Engineer: The target is a ribbon-helix-helix domain-containing protein from Pseudomonadota, and the binder is a nanobody, numbered sequentially along its chain.

Target sequence: MCQIFASTDPELFAPVTRSVRIAGVVTSVRLEAMFWSRLDEIAASQQMPTGRFLSVLYDEVVELRGEIGNFASLLRVICCRHAETSAAAAGRRMLDSSAA

Starting nanobody: EVQLVESGGGVVQPGGSLRLSCAASGSTFPPLRTAWYRQAPGKQRELVALIFASLISDSADSVKGRFTISRVNAKDTVYLQMNSLRPEDTALYYCYMKYMPDDGLIHYWGQGTLVTVSS

Backbone model:
Amino acid sequence: MCQIFASTDPELFAPVTRSVRIAGVVTSVRLEAMFWSRLDEIAASQQMPTGRFLSVLYDEVVELRGEIGNFASLLRVICCRHAETSAAAAGRRMLDSSAA
Amino acid sequence: EVQLVESGGGVVQPGGSLRLSCAASGSTFPPLRTAWYRQAPGKQRELVALIFASLISDSADSVKGRFTISRVNAKDTVYLQMNSLRPEDTALYYCYMKYMPDDGLIHYWGQGTLVTVSS
């Protein structure tokens, strides 16, 4: 499930393709622009370029589960989970403030 | 230099619970992968559960629903909560952290903590 609060601006949903090295092979990954923006933020938080982050993520998931059926779909799910984690952290700060 | 020290292993009856801890020291930045692996006698080491980039956690099918990995960022401590333990969970459990400083790759392993599940 992806929780996106983006406006209806068409540029947010514009398809963008980036070349990424996945398991040693240069692969085209096509995602809506807003997902690339989220992935760029996630990769930056791990102090690495987005392409490297995606390559490493792919290898990590394959190691655990043996294969990935649809990598683009996995990436969208990860963006949604990241948003949920950020919302949960914001909710904890609100609760702490209310309790004080 | 990162050092990992596991604790919390022991002997428990089937159906019981244990919580393993892994204390990390010497780290200057967050790990890319934090994980627990296990190795039973005569078997290959296998991944049990992981946290990737402090965002995603998952566990192997054989322990899904029974084991939960978690991390306390402020203390650099990683936990593995093991519930509904079975004899086949008997193994030496290792804490693992992978760091990717710049373009490098560094692996750290703990020495392991033994979990024995016996009736």

What is the site like?

Analyst: It is mostly helical. The target offers nonpolar side chains, including I42, M48, F53, V56, L57, L64 and I78, alongside acidic E60 and E63 and basic R52 and R65. All structures and binding effects here are computed, not measured.

Engineer: The first step is L55F in CDR2, where the leucine rests against the target's I42 and H82. What happens?

Analyst: Predicted binding is stronger, and this becomes the current lead. The phenylalanine keeps those neighbors and also reaches the target's I78, so its larger ring probably covers the patch more fully.

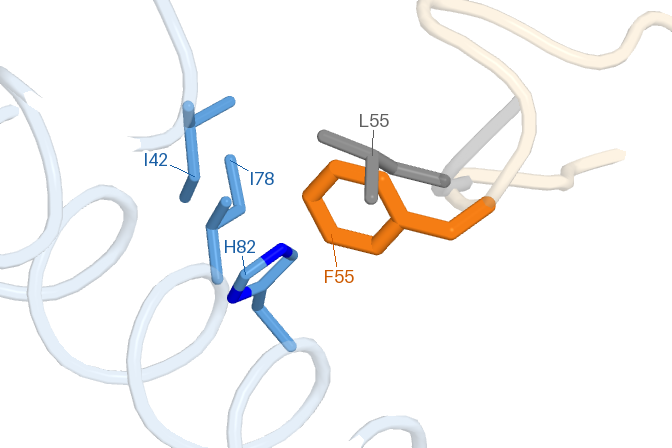
L55F beside the target's I42, I78 and H82, with the old side chain gray, the new one orange and target residues blue. Here and below, any dashes link polar atoms that lie close in one sampled model; the discussion ignores those that don't recur across predictions.

Engineer: What about A53Y+D58I+D102H? In CDR2, A53 touches the target's Q46 and F53, while D58 contacts its L64 and pairs with its R65. D102 in CDR3 makes a backbone hydrogen bond with target R52.

Analyst: This is expected to be a weaker binder, and it cannot be placed reliably. Crowding by tyrosine or loss of the salt bridge could be responsible, but the effects are inseparable.

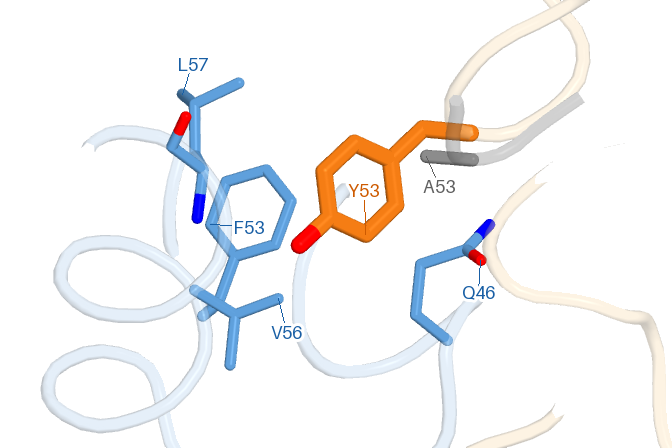
A53Y with the target's Q46, F53, V56 and L57.

Engineer: And A53N alone, replacing that methyl group beside target Q46 and F53?

Analyst: It is computed to be unfavorable, with an uncertain binding position. Asparagine is larger and more polar than alanine, which may suit a close approach to an aromatic ring poorly.

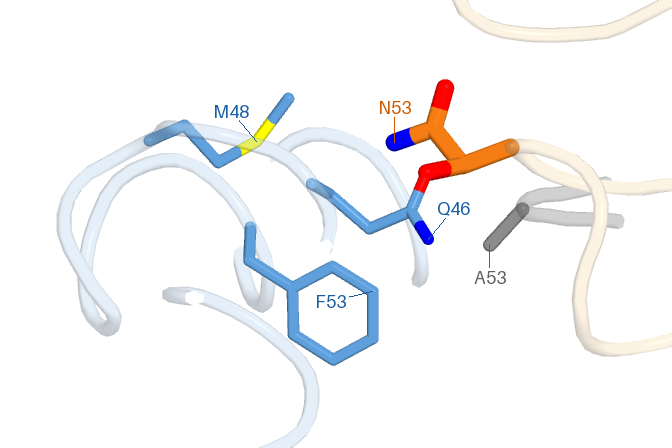
A53N with the target's Q46, M48 and F53.

Engineer: Next is A53Y+K98V+G104W. Besides changing that alanine, it alters CDR3, where K98 pairs with the target's E60 and G104 grazes its R52.

Analyst: Predicted binding is much weaker, and no dependable complex emerges. Two small residues become bulky while a charge pair disappears, and any of these could hurt.

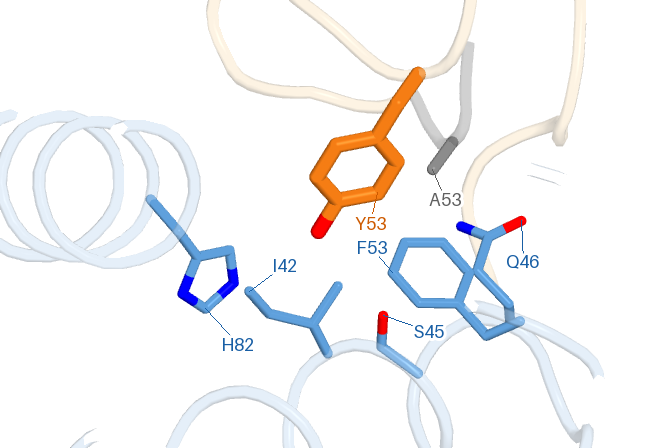
A53Y with the target's I42, S45, Q46, F53 and H82.

Engineer: How does S59G fare? This CDR2 serine only brushes the target's L64.

Analyst: Predicted binding is essentially unchanged, so the current lead stays. Glycine makes no lasting contact, and the binder's L47 loses touch with target L64. The serine side chain apparently contributes little.

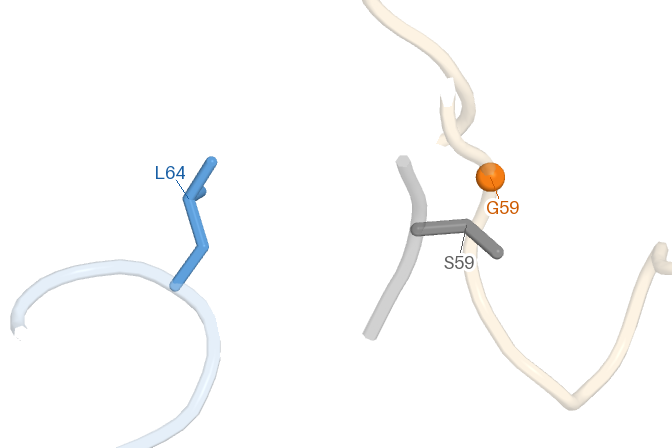
S59G near the target's L64.

Engineer: Consider F52Y+D58H in CDR2. F52 nestles among the target's F53, V56, L57 and E60, and D58 has its salt bridge to target R65.

Analyst: The pair is far inferior by the score, with no trustworthy placement. Tyrosine may push a hydroxyl into largely nonpolar surroundings, and histidine gives up the negative charge. Neither is tested alone.

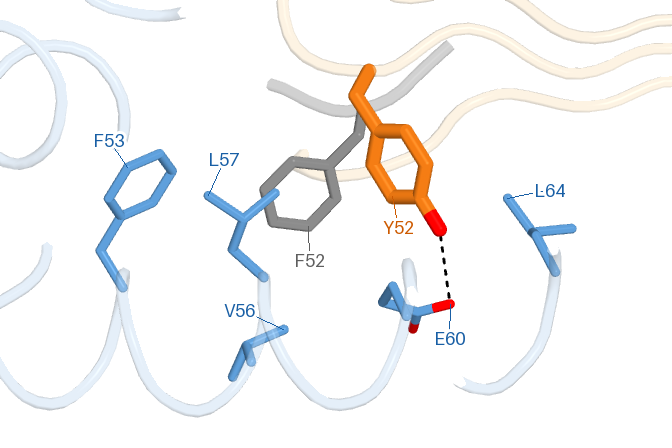
F52Y with the target's F53, V56, L57, E60 and L64.

Engineer: What of L50I+F55L, also in CDR2? L50 lightly touches the target's E60, and F55 covers its I42, I78 and H82.

Analyst: This is expected to be a much weaker binder, and its position is unresolved. Returning to leucine presumably surrenders the ring's advantage, while isoleucine's branching near the backbone may add a cost.

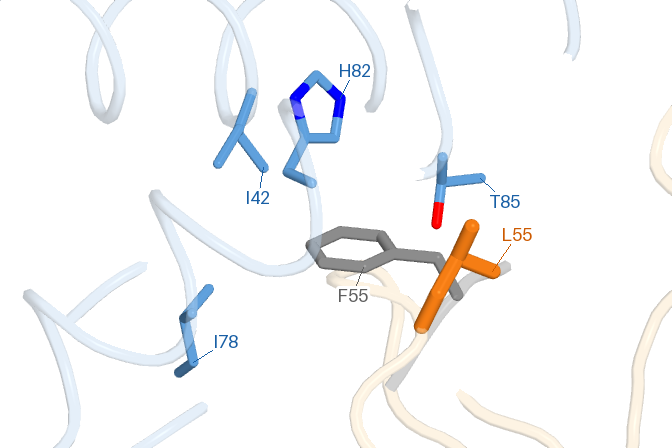
F55L with the target's I42, I78, H82 and T85.

Engineer: Now L32Y+R33T+G104F. In CDR1, L32 lies against the target's M48 and V56, and R33 forms salt bridges with its E60 and E63. G104 skims target R52.

Analyst: Predicted binding is weaker, and the model cannot settle on an arrangement. Threonine removes the positive charge facing the glutamates, a plausible cause, though either new ring could also interfere.

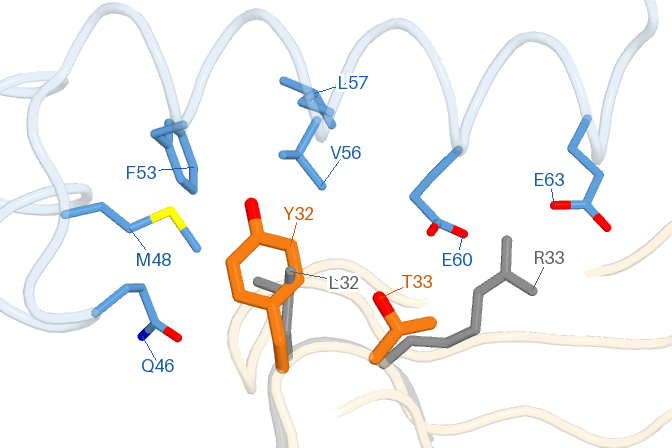
L32Y+R33T with the target's Q46, M48, F53, V56, L57, E60 and E63.

Engineer: What does F55A do to the binder's contact with target I42, I78 and H82?

Analyst: It is computed to be strongly unfavorable, leaving no reliable pose. With phenylalanine ahead of leucine and alanine faring so poorly, this patch seems to need a large nonpolar side chain.

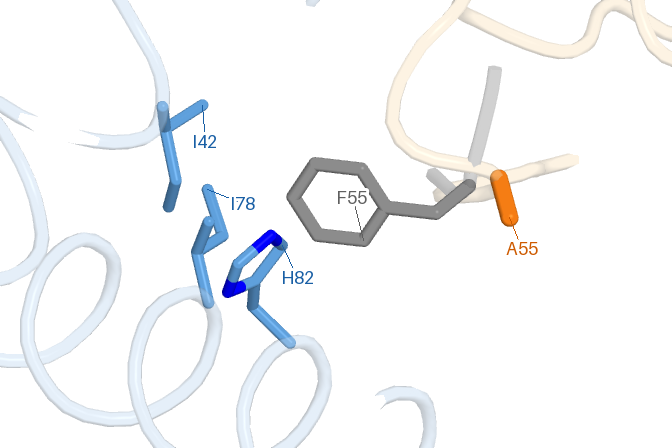
F55A laid onto the earlier design's pose, with the target's I42, I78 and H82.

Engineer: Take Y99V+M100V in CDR3. Y99 has no persistent target contact, and M100 leans on the target's V56.

Analyst: This is superior by the score and becomes the current lead. V99 stays off the target, while V100 touches its M48 and V56. The binder's P30 gains target Q46 and Q47, and its I56 gains target R81, although its L47, F52 and A53 lose some packing. The smaller residues may let the nanobody sit differently, but neither earns the credit alone.

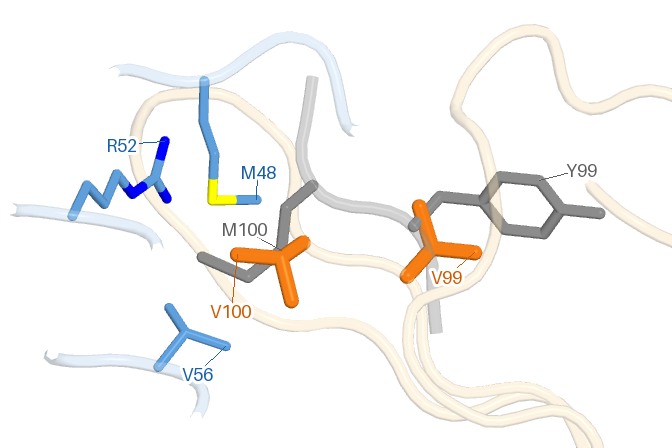
Y99V+M100V with the target's M48, R52 and V56.

Engineer: And P30T in CDR1, where the proline now meets the target's Q46 and Q47?

Analyst: Predicted binding is weaker. Threonine only grazes target Q46, and the binder's I56 loses target R81, though its A53 regains target F53. In this setting, proline's packing appears useful.

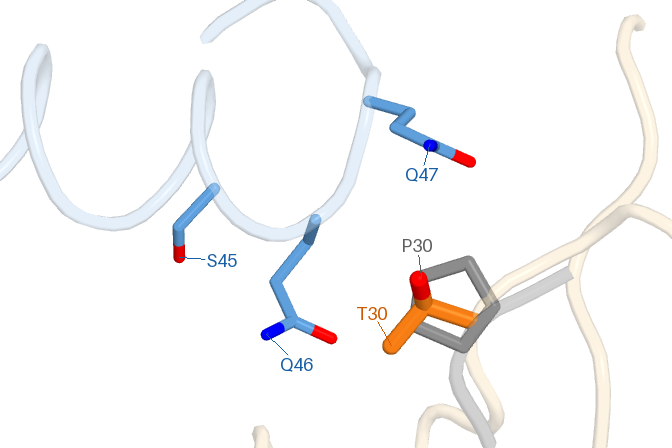
P30T with the target's S45, Q46 and Q47.

Engineer: What about R33K? The arginine pairs with the target's E60 and E63 and also lies against its L64.

Analyst: It is about level by the score, so the current lead stands. Lysine keeps the salt bridges, probably the essential job, but loses target L64. The binder's L32 shifts from target V56 to Q46 and M48, its P30 loses its packing, and its Y37 gains a hydrogen bond to target E63.

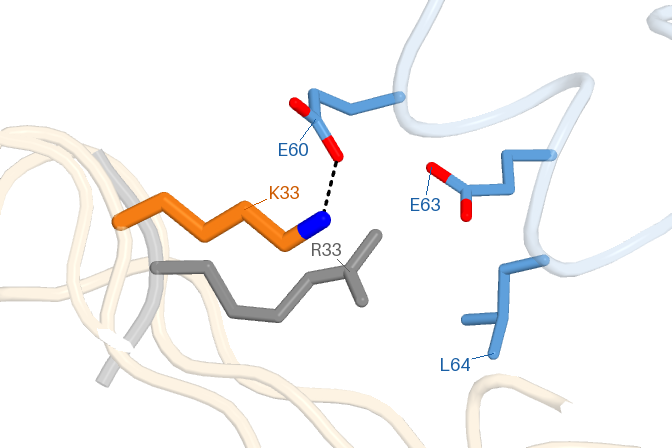
R33K with the target's E60, E63 and L64.

Engineer: Then P30T+R33K together, replacing the proline on target Q46 and Q47 and the arginine on target E60, E63 and L64?

Analyst: The combination is expected to be a stronger binder and becomes the current lead. T30 has no stable contact, K33 holds the salt bridges, and the binder's L32 and Y37 behave as with R33K alone. The binder's I56 loses target R81, and its K98 loses a pairing with target E63. Lysine already displaces proline's packing, so threonine may cost little here, but the contacts do not explain the gain.

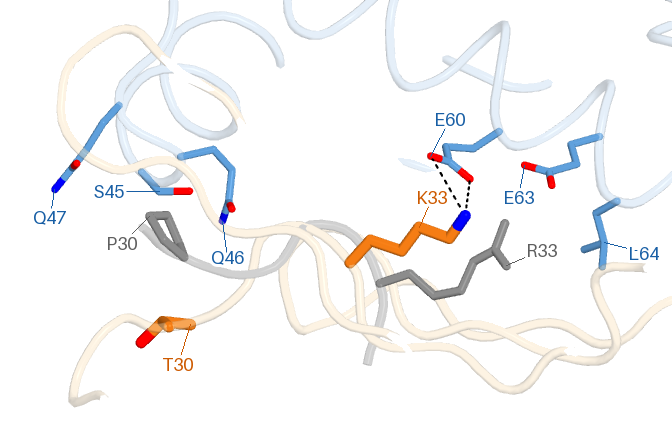
P30T+R33K with the target's S45, Q46, Q47, E60, E63 and L64.

Engineer: How about L32F+K33P+A53V? L32 contacts the target's Q46 and M48, K33 its E60 and E63, and A53 its Q46 and F53.

Analyst: Predicted binding is far weaker, with no credible placement. Proline removes the charge and could distort CDR1, while the other mutations add bulk at existing contacts. Their shares are unknown.

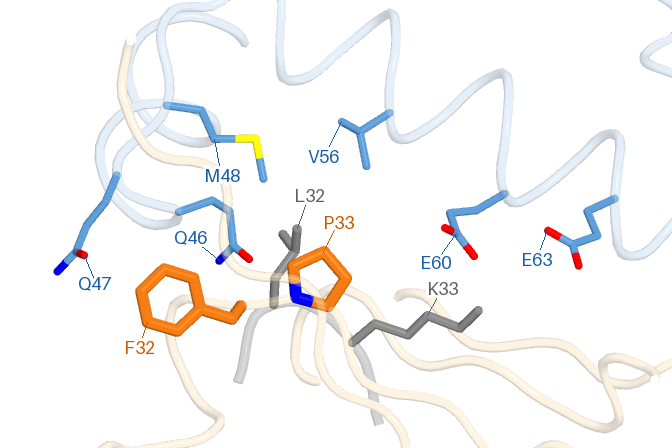
L32F+K33P with the target's Q46, Q47, M48, V56, E60 and E63.

Engineer: Next is I56L+S57I+H107D. In CDR2, I56 touches the target's I78. Neither its neighbor S57 nor H107 in CDR3 contacts the target consistently.

Analyst: This is computed to be favorable and is carried forward as the current lead. L56 keeps target I78, I57 brushes target R81, and D107 makes no steady contact. The binder's S59 gains a backbone hydrogen bond with target R65, while its K98 loses the salt bridge to target E60. A small adjustment of CDR2 may help, though no mutation is isolated.

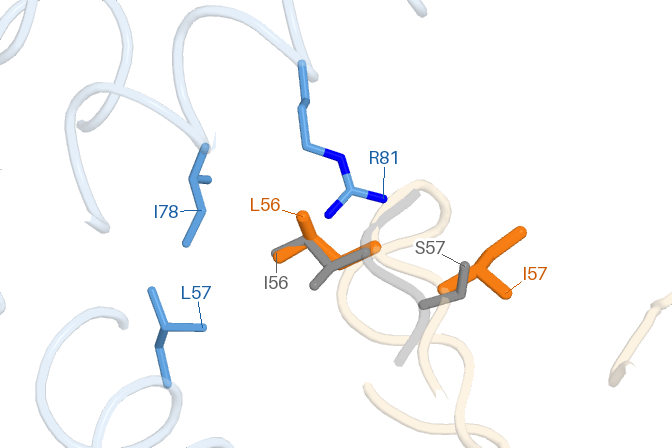
I56L+S57I with the target's L57, I78 and R81.

Engineer: And L32V+A53E+V100I? The binder's L32 meets target Q46 and M48, its A53 meets Q46 and F53, and its V100 meets M48.

Analyst: That is far inferior by the score, and the binding mode is uncertain. A glutamate beside the target's aromatic ring is one suspect, but reshaping the contacts around target M48 could matter too.

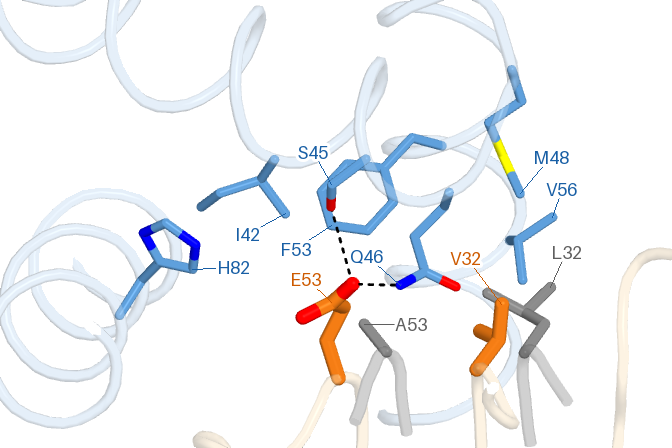
L32V+A53E with the target's I42, S45, Q46, M48, F53, V56 and H82.

Engineer: What about A53P+G104Y, changing the alanine against target Q46 and F53 and the glycine just touching target R52?

Analyst: It is expected to be a much weaker binder, again without a dependable pose. Proline may strain CDR2, or tyrosine may not fit where glycine sits.

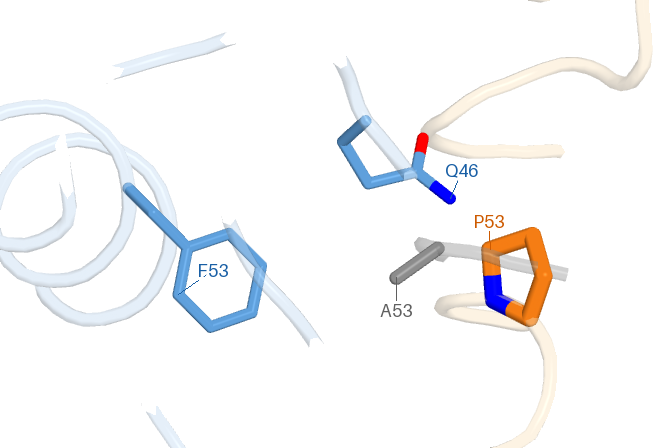
A53P with the target's Q46 and F53.

Engineer: Which design is best overall?

Analyst: The one carrying P30T+R33K+L55F+I56L+S57I+Y99V+M100V+H107D. Its predicted binding is much stronger than the starting nanobody's, and its interface is modelled with confidence.

Final sequence: EVQLVESGGGVVQPGGSLRLSCAASGSTFTPLKTAWYRQAPGKQRELVALIFASFLIDSADSVKGRFTISRVNAKDTVYLQMNSLRPEDTALYYCYMKVVPDDGLIDYWGQGTLVTVSS

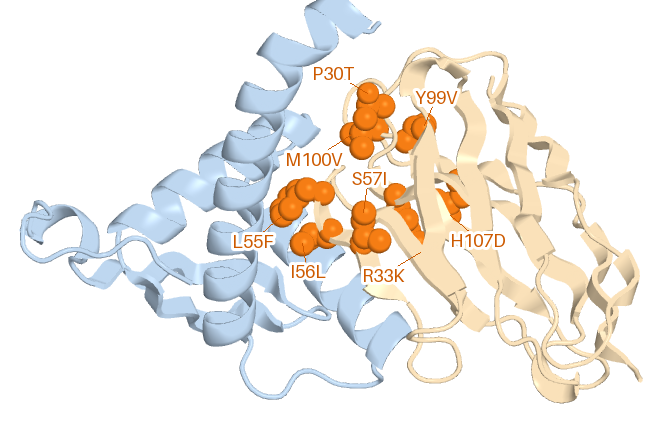
The final complex, with the target pale blue, the binder pale orange and side chains that differ from the start as orange spheres.

Engineer: So what does this target want from a binder?

Analyst: The predictions favor a nonpolar CDR2. Binder position 55 has the clearest preference, a large ring, which in the final model covers target I42, I78, R81, H82 and T85. The binder's F52 sits among target F53, V56, L57 and E60, and its L56 meets target I78. Nearby, the binder's L47 and L50 cover target L64, while its L32 and V100 meet target M48.

They also favor matched charges: lysine or arginine at binder position 33 for target E60 and E63, with the binder's Y37 hydrogen bonding to E63, and the binder's D58 opposite target R65.

The predictions argue against shrinking binder residue 55 or enlarging A53, since every variant replacing that alanine loses ground. Removing the charges at binder positions 33 and 58, adding a hydroxyl to F52 or putting a ring at G104 also looks risky, although those mutations appear only in combinations.